The target was a UTRA domain-containing protein from Escherichia.

Target sequence: MGYIPLSDIIRKNLELDIHVHTVFCIKRIRYMGSTPLGIQTSWLALNDGQEITLEELLATGSLYILLEEKLAIKPLEATEIISARLPSPLERQLLELTADDVVLSCTRVTLSVERKPMEYVEMVYPASRYSYKARITKDSFSV

Starting minibinder sequence: SEFIIVLRMFFDDDLNITKVKVYLYRYEDGKWTLIAEREVTLKDSISPDDFEALKLSFLKLLQ

All structures and binding changes described here were predicted by computation, not observed in experiments.

## Trial 1: F3Y

The predicted affinity conferred by F3Y roughly equalled that of the starting sequence, which remained the working design. Phe3, on the binder's first strand, had no stable contact with the target, and tyrosine only grazed target Ile82 and Ser83. The added hydroxyl apparently had little to offer at this peripheral position.

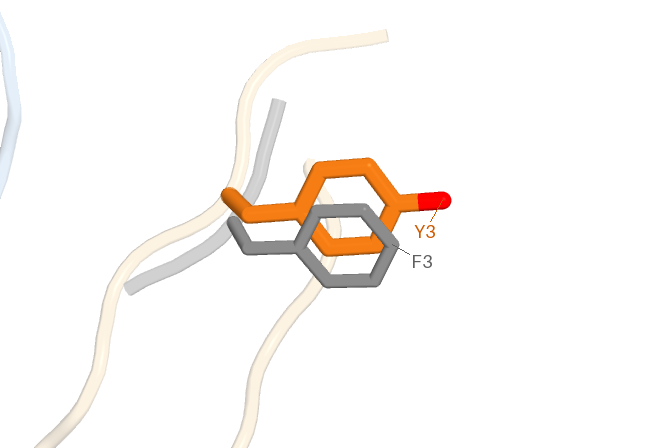
F3Y is shown with the old side chain gray and the new one orange; target residues, blue in the close-ups, were too distant to draw here. In every panel, a dashed line is a polar contact in that particular model; the text counts only contacts that most of the models share.

## Trial 2: F11P and K60Q

The F11P and K60Q variant showed far poorer predicted binding and could not be placed reliably on the target. Binder Phe11 had rested against target Tyr64, Pro75, Leu76, Glu77 and Ala78, with a backbone hydrogen bond to Leu76. Proline lacks both an aromatic ring and a backbone NH, so it plausibly disrupted packing and strand pairing. However, the helix residue Lys60, which had touched target Tyr130, changed too, and the effects could not be separated.

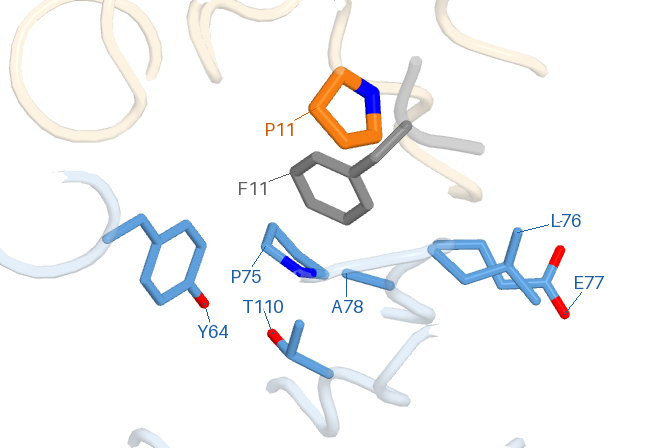
F11P is shown with target Tyr64, Pro75, Leu76, Glu77, Ala78 and Thr110.

## Trial 3: L15M and E52L

If L15M and E52L were made, the binder was predicted to bind about equally well, and neither was kept. On the binder's second strand, Met15 retained leucine's contacts with target Tyr64, Glu68 and Pro75 but lost Ile65 and Lys74. In the helix, Leu52 replaced a hydrogen bond to target Tyr125 with packing and removed a negative charge near target Glu80. The binder also shifted, and relief of repulsion may have offset the lost contacts.

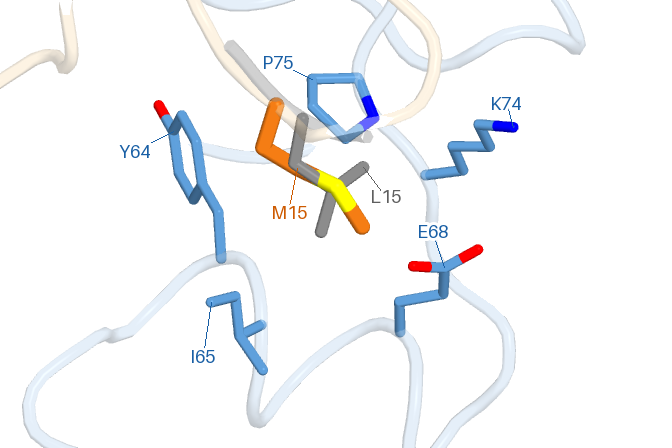
L15M is shown with target Tyr64, Ile65, Glu68, Lys74 and Pro75.

## Trial 4: F11D and D13P

The computed affinity conferred by F11D and D13P trailed far behind that of the working design. No dependable bound structure emerged, leaving only the old contacts as clues. Aspartate put a small, charged group where the binder's Phe11 ring had packed, while proline removed the charge that let loop residue Asp13 form a salt bridge with target Lys74. Either could have contributed.

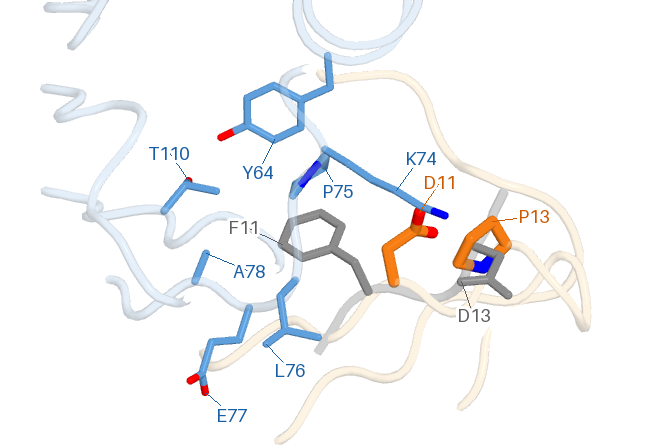
F11D and D13P are shown with target residues including Tyr64, Lys74, Pro75 and Leu76.

## Trial 5: F11V and E52Y

The F11V and E52Y variant showed much poorer modelled binding, and its position on the target was uncertain. Valine is hydrophobic and suits strands, but was perhaps too short to cover the surface that binder Phe11 had occupied. The second swap put a bulky ring where binder Glu52 had met target Met123 and Tyr125, so valine could not be blamed alone.

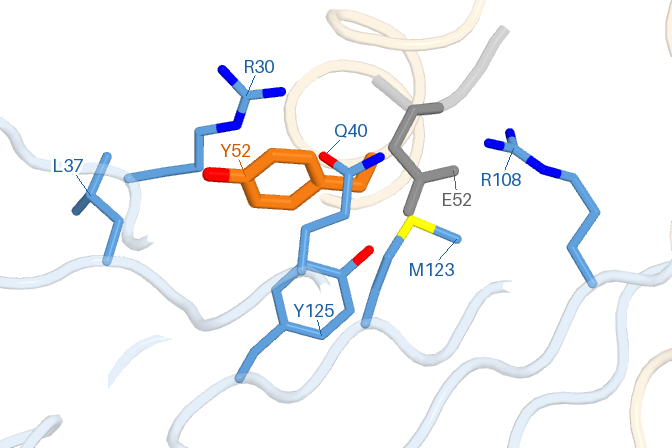
E52Y is shown with target Arg30, Leu37, Gln40, Arg108, Met123 and Tyr125.

## Trial 6: F10M and L61Y

With F10M and L61Y made, the binder was expected to bind about as well as before, and the working design stood. Methionine lay against target Glu77 just as binder Phe10 had, suggesting that this strand position did not need a ring. Position 61, late in the binder's helix, made no lasting target contact as either leucine or tyrosine.

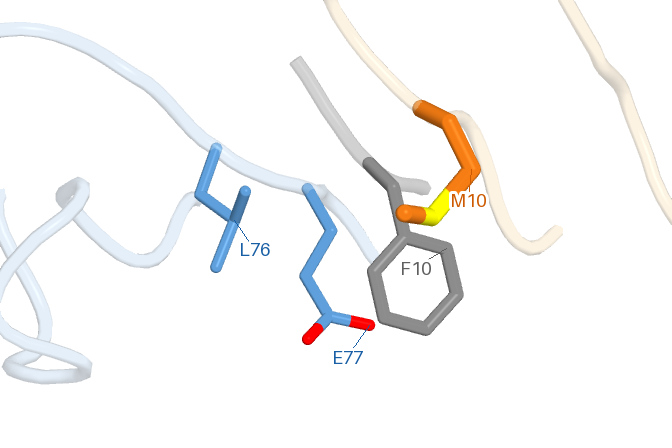
F10M is shown beside target Leu76 and Glu77.

## Trial 7: F11M and K55R

The predicted affinity conferred by F11M and K55R fell far below that of the working design, with no trustworthy placement of the binder. Both swaps looked conservative, yet flexible methionine lacks the flat face of phenylalanine. Likewise, arginine keeps the charge with which binder Lys55 had paired with target Glu80, but presents it in a different geometry. Every pair that replaced binder Phe11 had now fared badly, which implicated that ring without isolating it.

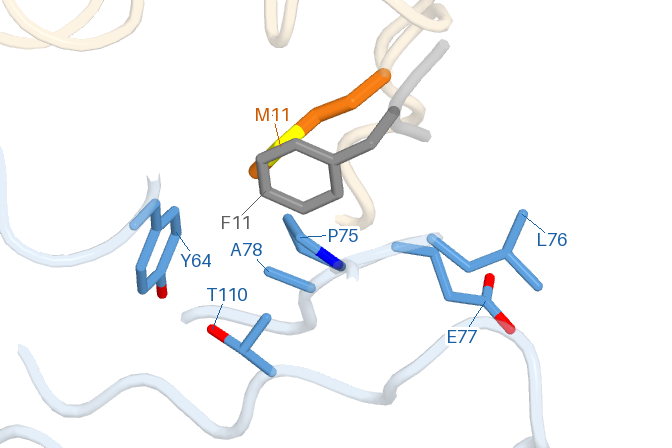
F11M is shown with target Tyr64, Pro75, Leu76, Glu77, Ala78 and Thr110.

## Trial 8: F10L

The F10L variant showed essentially unchanged predicted binding and was not adopted. Leucine only brushed target Leu76 and Glu77, where phenylalanine had packed against Glu77, and binder Phe11 gained contact with target Thr110. Successive side chains on a strand point in opposite directions, which may explain why position 10 seemed much more forgiving than its neighbor.

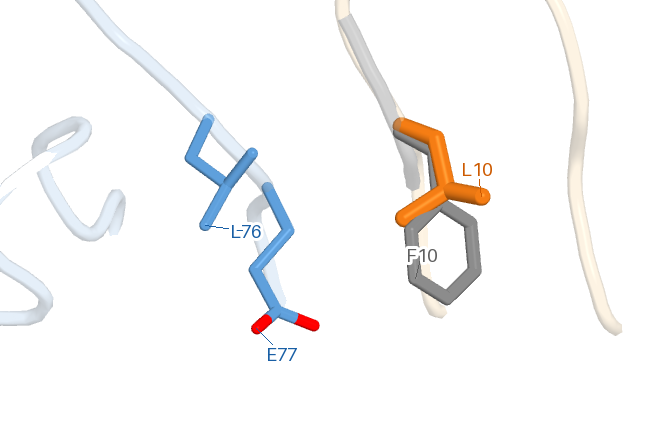
F10L is shown beside target Leu76 and Glu77.

## Trial 9: L15S

If L15S was made, the binder was predicted to bind better, and this variant became the working design. Leucine had touched target Tyr64, Ile65, Glu68, Lys74 and Pro75. Serine kept the Pro75 contact and hydrogen-bonded to Glu68, while binder Phe11 reached target Thr110. A small hydroxyl group probably suited this partly charged patch better than leucine or methionine, even though it covered less surface.

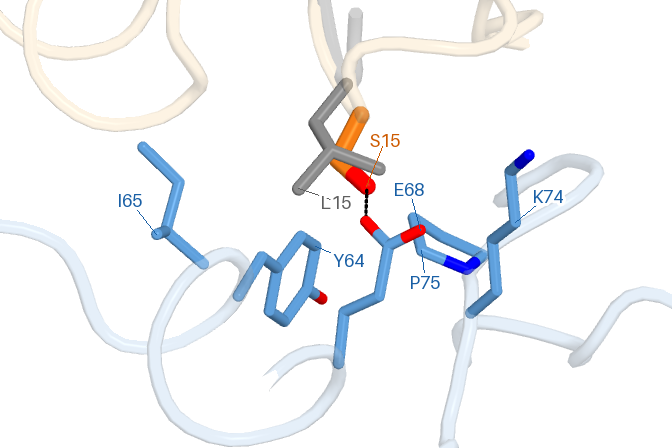
L15S is shown with target Tyr64, Ile65, Glu68, Lys74 and Pro75.

## Trial 10: F11W

The modelled affinity conferred by F11W trailed that of the working design, so phenylalanine stayed. Tryptophan touched the same target residues and preserved the backbone hydrogen bond to Leu76, so the contacts alone did not explain the loss. The binder did move, perhaps because the larger ring could be accommodated only at some cost to the overall fit.

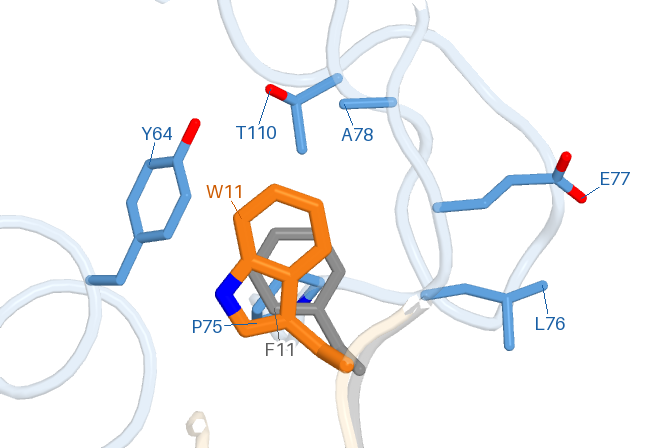
F11W is shown with target Tyr64, Pro75, Leu76, Glu77, Ala78 and Thr110.

## Trial 11: E52Y and K60I

The E52Y and K60I variant showed poorer computed binding and was dropped. In the working design, binder Glu52 formed a salt bridge with target Arg108 and a hydrogen bond to Tyr125. Tyrosine packed against Arg108 and hydrogen-bonded to it, but gave up the charge pairing and the contacts with Met123 and Tyr125. Binder Ile60 met target Tyr132 rather than Tyr130, and the repositioned binder lost contact between its Phe11 and target Thr110. Either swap could have carried the cost.

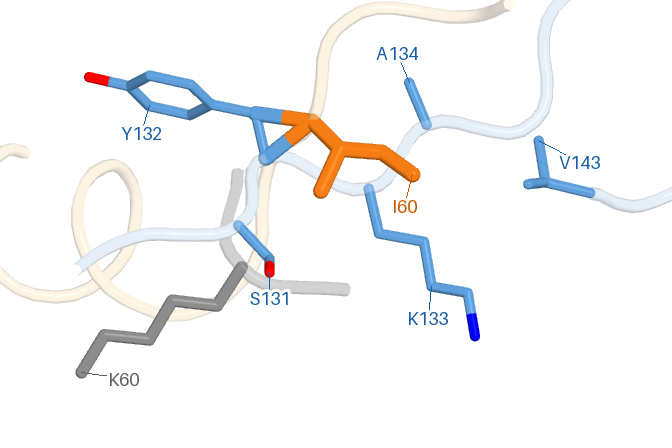
K60I is shown with target Ser131, Tyr132, Lys133, Ala134 and Val143, with the old binder superimposed on the new placement.

## Trial 12: M9V and K55F

With M9V and K55F made, the binder was expected to bind far worse, and no convincing complex was obtained. Binder Met9 had paired its backbone with target Ala78 and packed against Ala78 and Arg108, a reach that short, branched valine might not match. Phenylalanine at binder position 55 could not sustain lysine's salt bridge to target Glu80. Strand and helix may therefore both have lost support.

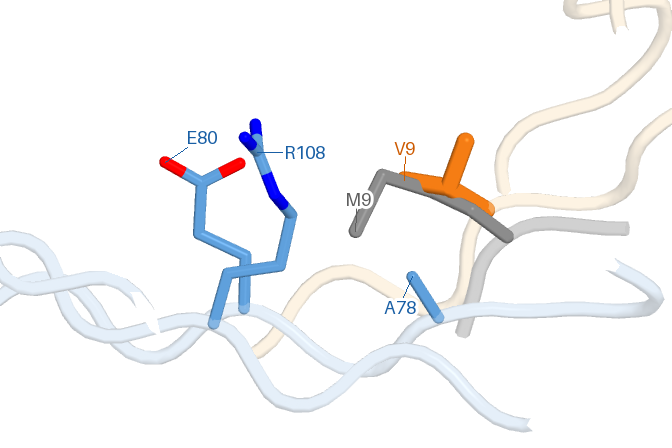
M9V is shown with target Ala78, Glu80 and Arg108.

## Trial 13: Q63N

The predicted affinity conferred by Q63N about matched that of the working design, which was retained. Gln63, at the binder's C-terminus, had touched target Tyr130, Ser131 and Ala134. The shorter asparagine kept only the hydrogen bond to Ser131, suggesting that packing at this end of the chain contributed little.

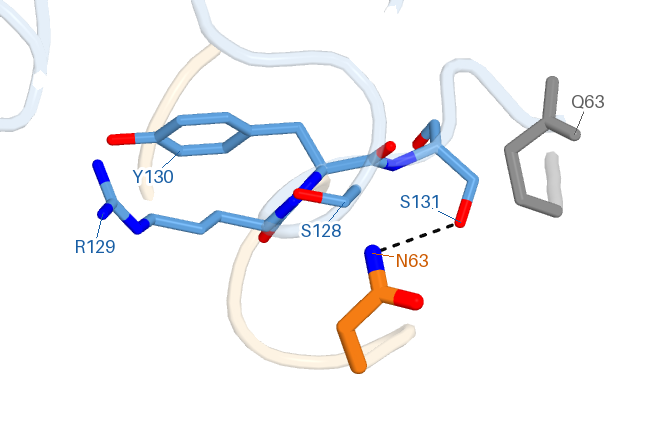
Q63N is shown with target Ser128, Arg129, Tyr130 and Ser131, with the old binder superimposed on the new placement.

## Trial 14: P48I and K60G

The P48I and K60G variant showed better predicted binding, and both swaps joined L15S in the working design. Early in the binder's helix, Ile48 kept proline's contact with target Tyr64 and added Arg108, whereas Gly60 gave up lysine's contact with target Tyr130. The binder resettled, its Asp49 hydrogen-bonding to target Ser62 and its Leu59 meeting target Leu104 and Tyr125. Meanwhile, binder Phe11 lost target Thr110, and binder Asp13 lost its salt bridge to target Lys74. A better-seated helix plausibly outweighed these losses, although neither swap was tested alone.

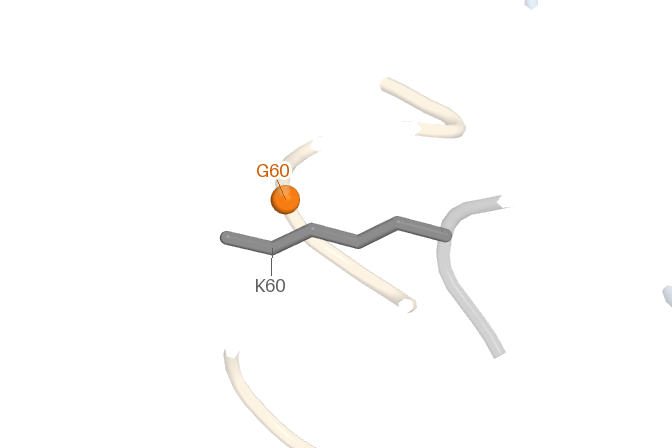
K60G is shown with the old binder superimposed on the new placement and no target residue near enough to draw.

## Trial 15: I4E and D13W

If I4E and D13W were made, the binder was predicted to bind much worse, with no well-defined bound position. Binder Ile4 had rested against target Ser83, and Asp13 had made a backbone hydrogen bond with target Lys74. Glutamate brought charge to a packing position and favors strands less than isoleucine, while tryptophan may have distorted the loop. Their separate contributions remained unknown.

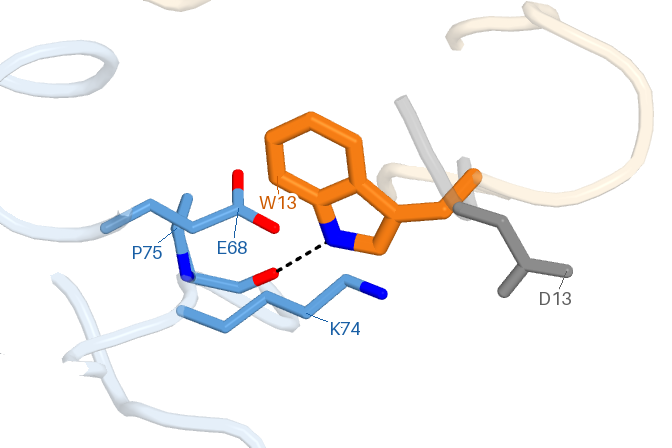
D13W is shown with target Glu68, Lys74 and Pro75.

## Trial 16: I5V and L56F

The computed affinity conferred by I5V and L56F exceeded that of the working design, and both were carried forward. Binder Val5 kept the backbone hydrogen bond to target Ile82 but lost isoleucine's packing there. In the helix, Leu56 had touched target Arg30 and Tyr125, whereas Phe56 lay against Ile82, Leu104, Tyr125, Tyr130 and Ala134. As the binder shifted, its Lys55 met target Tyr125, and its Leu59 moved from target Leu104 and Tyr125 to Ile82. An aromatic ring filling this largely hydrophobic patch offered a plausible explanation, but the gain belonged to the pair.

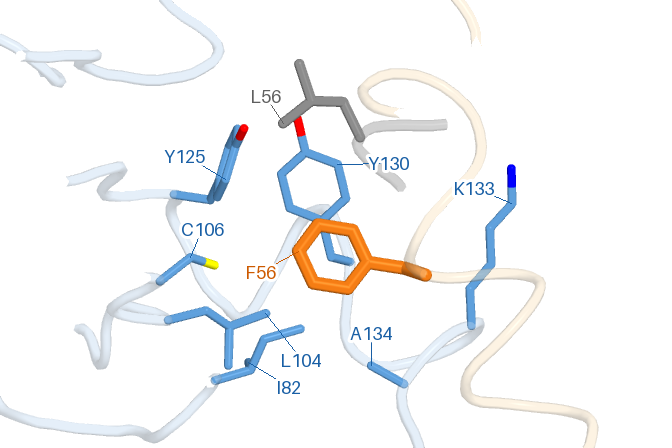
L56F is shown with target residues including Ile82, Leu104, Cys106, Tyr125 and Tyr130, with the old binder superimposed on the new placement.

## Trial 17: V5Y

The V5Y variant showed better modelled binding and became the working design. Tyrosine made the same backbone hydrogen bond to target Ile82 as valine, so its own contacts did not account for the gain. Nearby, binder Ile4 gained packing with target Ile81 and binder Met9 with target Thr79, while binder Leu7 lost packing with target Glu80. Binder Lys55 also gained a hydrogen bond to target Tyr125. Tyrosine may thus have acted indirectly, by adjusting how the strand lay.

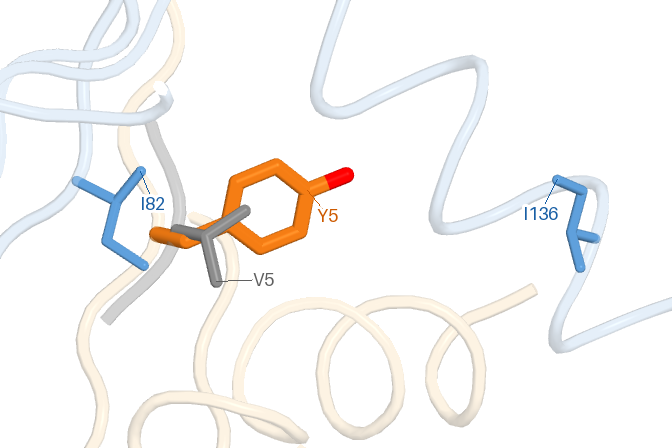
V5Y is shown with target Ile82 and Ile136.

## Trial 18: E52D and Q63N

With E52D and Q63N made, the binder was expected to bind about equally well, and neither was kept. Binder Asp52 preserved the salt bridge to target Arg108 and remained near the like-charged Glu80, but lost the hydrogen bond to Tyr125. Binder position 63 had no persistent contact either way. New packing by binder Met9 and Phe11 may have balanced the lost bond and the approach of binder Lys55 to the positive target Arg108.

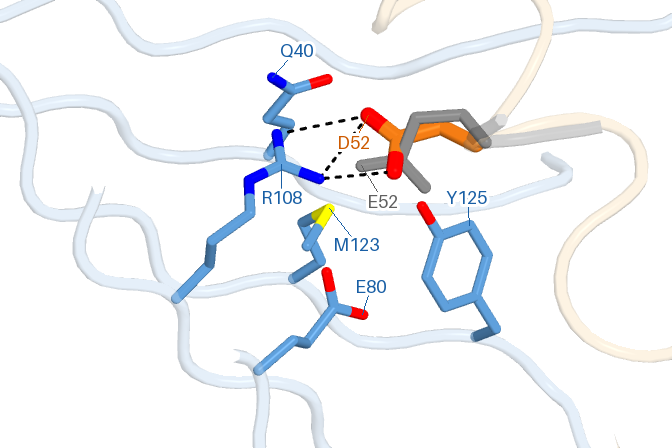
E52D is shown with target Gln40, Glu80, Arg108, Met123 and Tyr125.

## The resulting design

The best design was the one from trial 17, which was predicted to bind far better than the start and had a confidently modelled interface. It carried I5Y (by way of valine), L15S, P48I, L56F and K60G.

Final sequence: SEFIYVLRMFFDDDSNITKVKVYLYRYEDGKWTLIAEREVTLKDSISIDDFEALKFSFLGLLQ

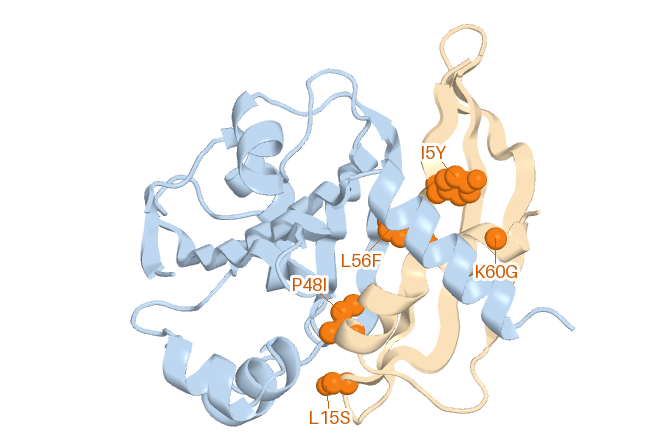
The final complex is shown with the target pale blue, the binder pale orange and the side chains that differ from the start as orange spheres.

The predictions favored a binder whose first strand paired with the target's, through backbone hydrogen bonds from positions 5, 7, 9 and 11 to target Ile82, Glu80, Ala78 and Leu76. They preferred phenylalanine at 11, tyrosine over valine at 5, and a small hydrogen-bonding residue at 15 facing target Glu68. Binder Arg8 formed a salt bridge with target Glu77 but was never varied.

Along the binder's helix, the favored combination placed isoleucine at 48 against target Tyr64 and Arg108, phenylalanine at 56 in the patch around target Leu104 and Tyr125, and glycine at 60, although each arrived in a paired swap. Lysine at 55 complemented target Glu80, and an acid at 52 complemented target Arg108, though leucine was tolerated there in one pair. Binder positions 3, 10, 61 and 63 were largely indifferent to the swaps tried.

The predictions argued most consistently against replacing Phe11, even with a larger ring. On the less certain evidence of paired swaps, they also disfavored charge at binder position 4, valine at 9, proline or tryptophan at 13, tyrosine at 52 and the loss of lysine at 55.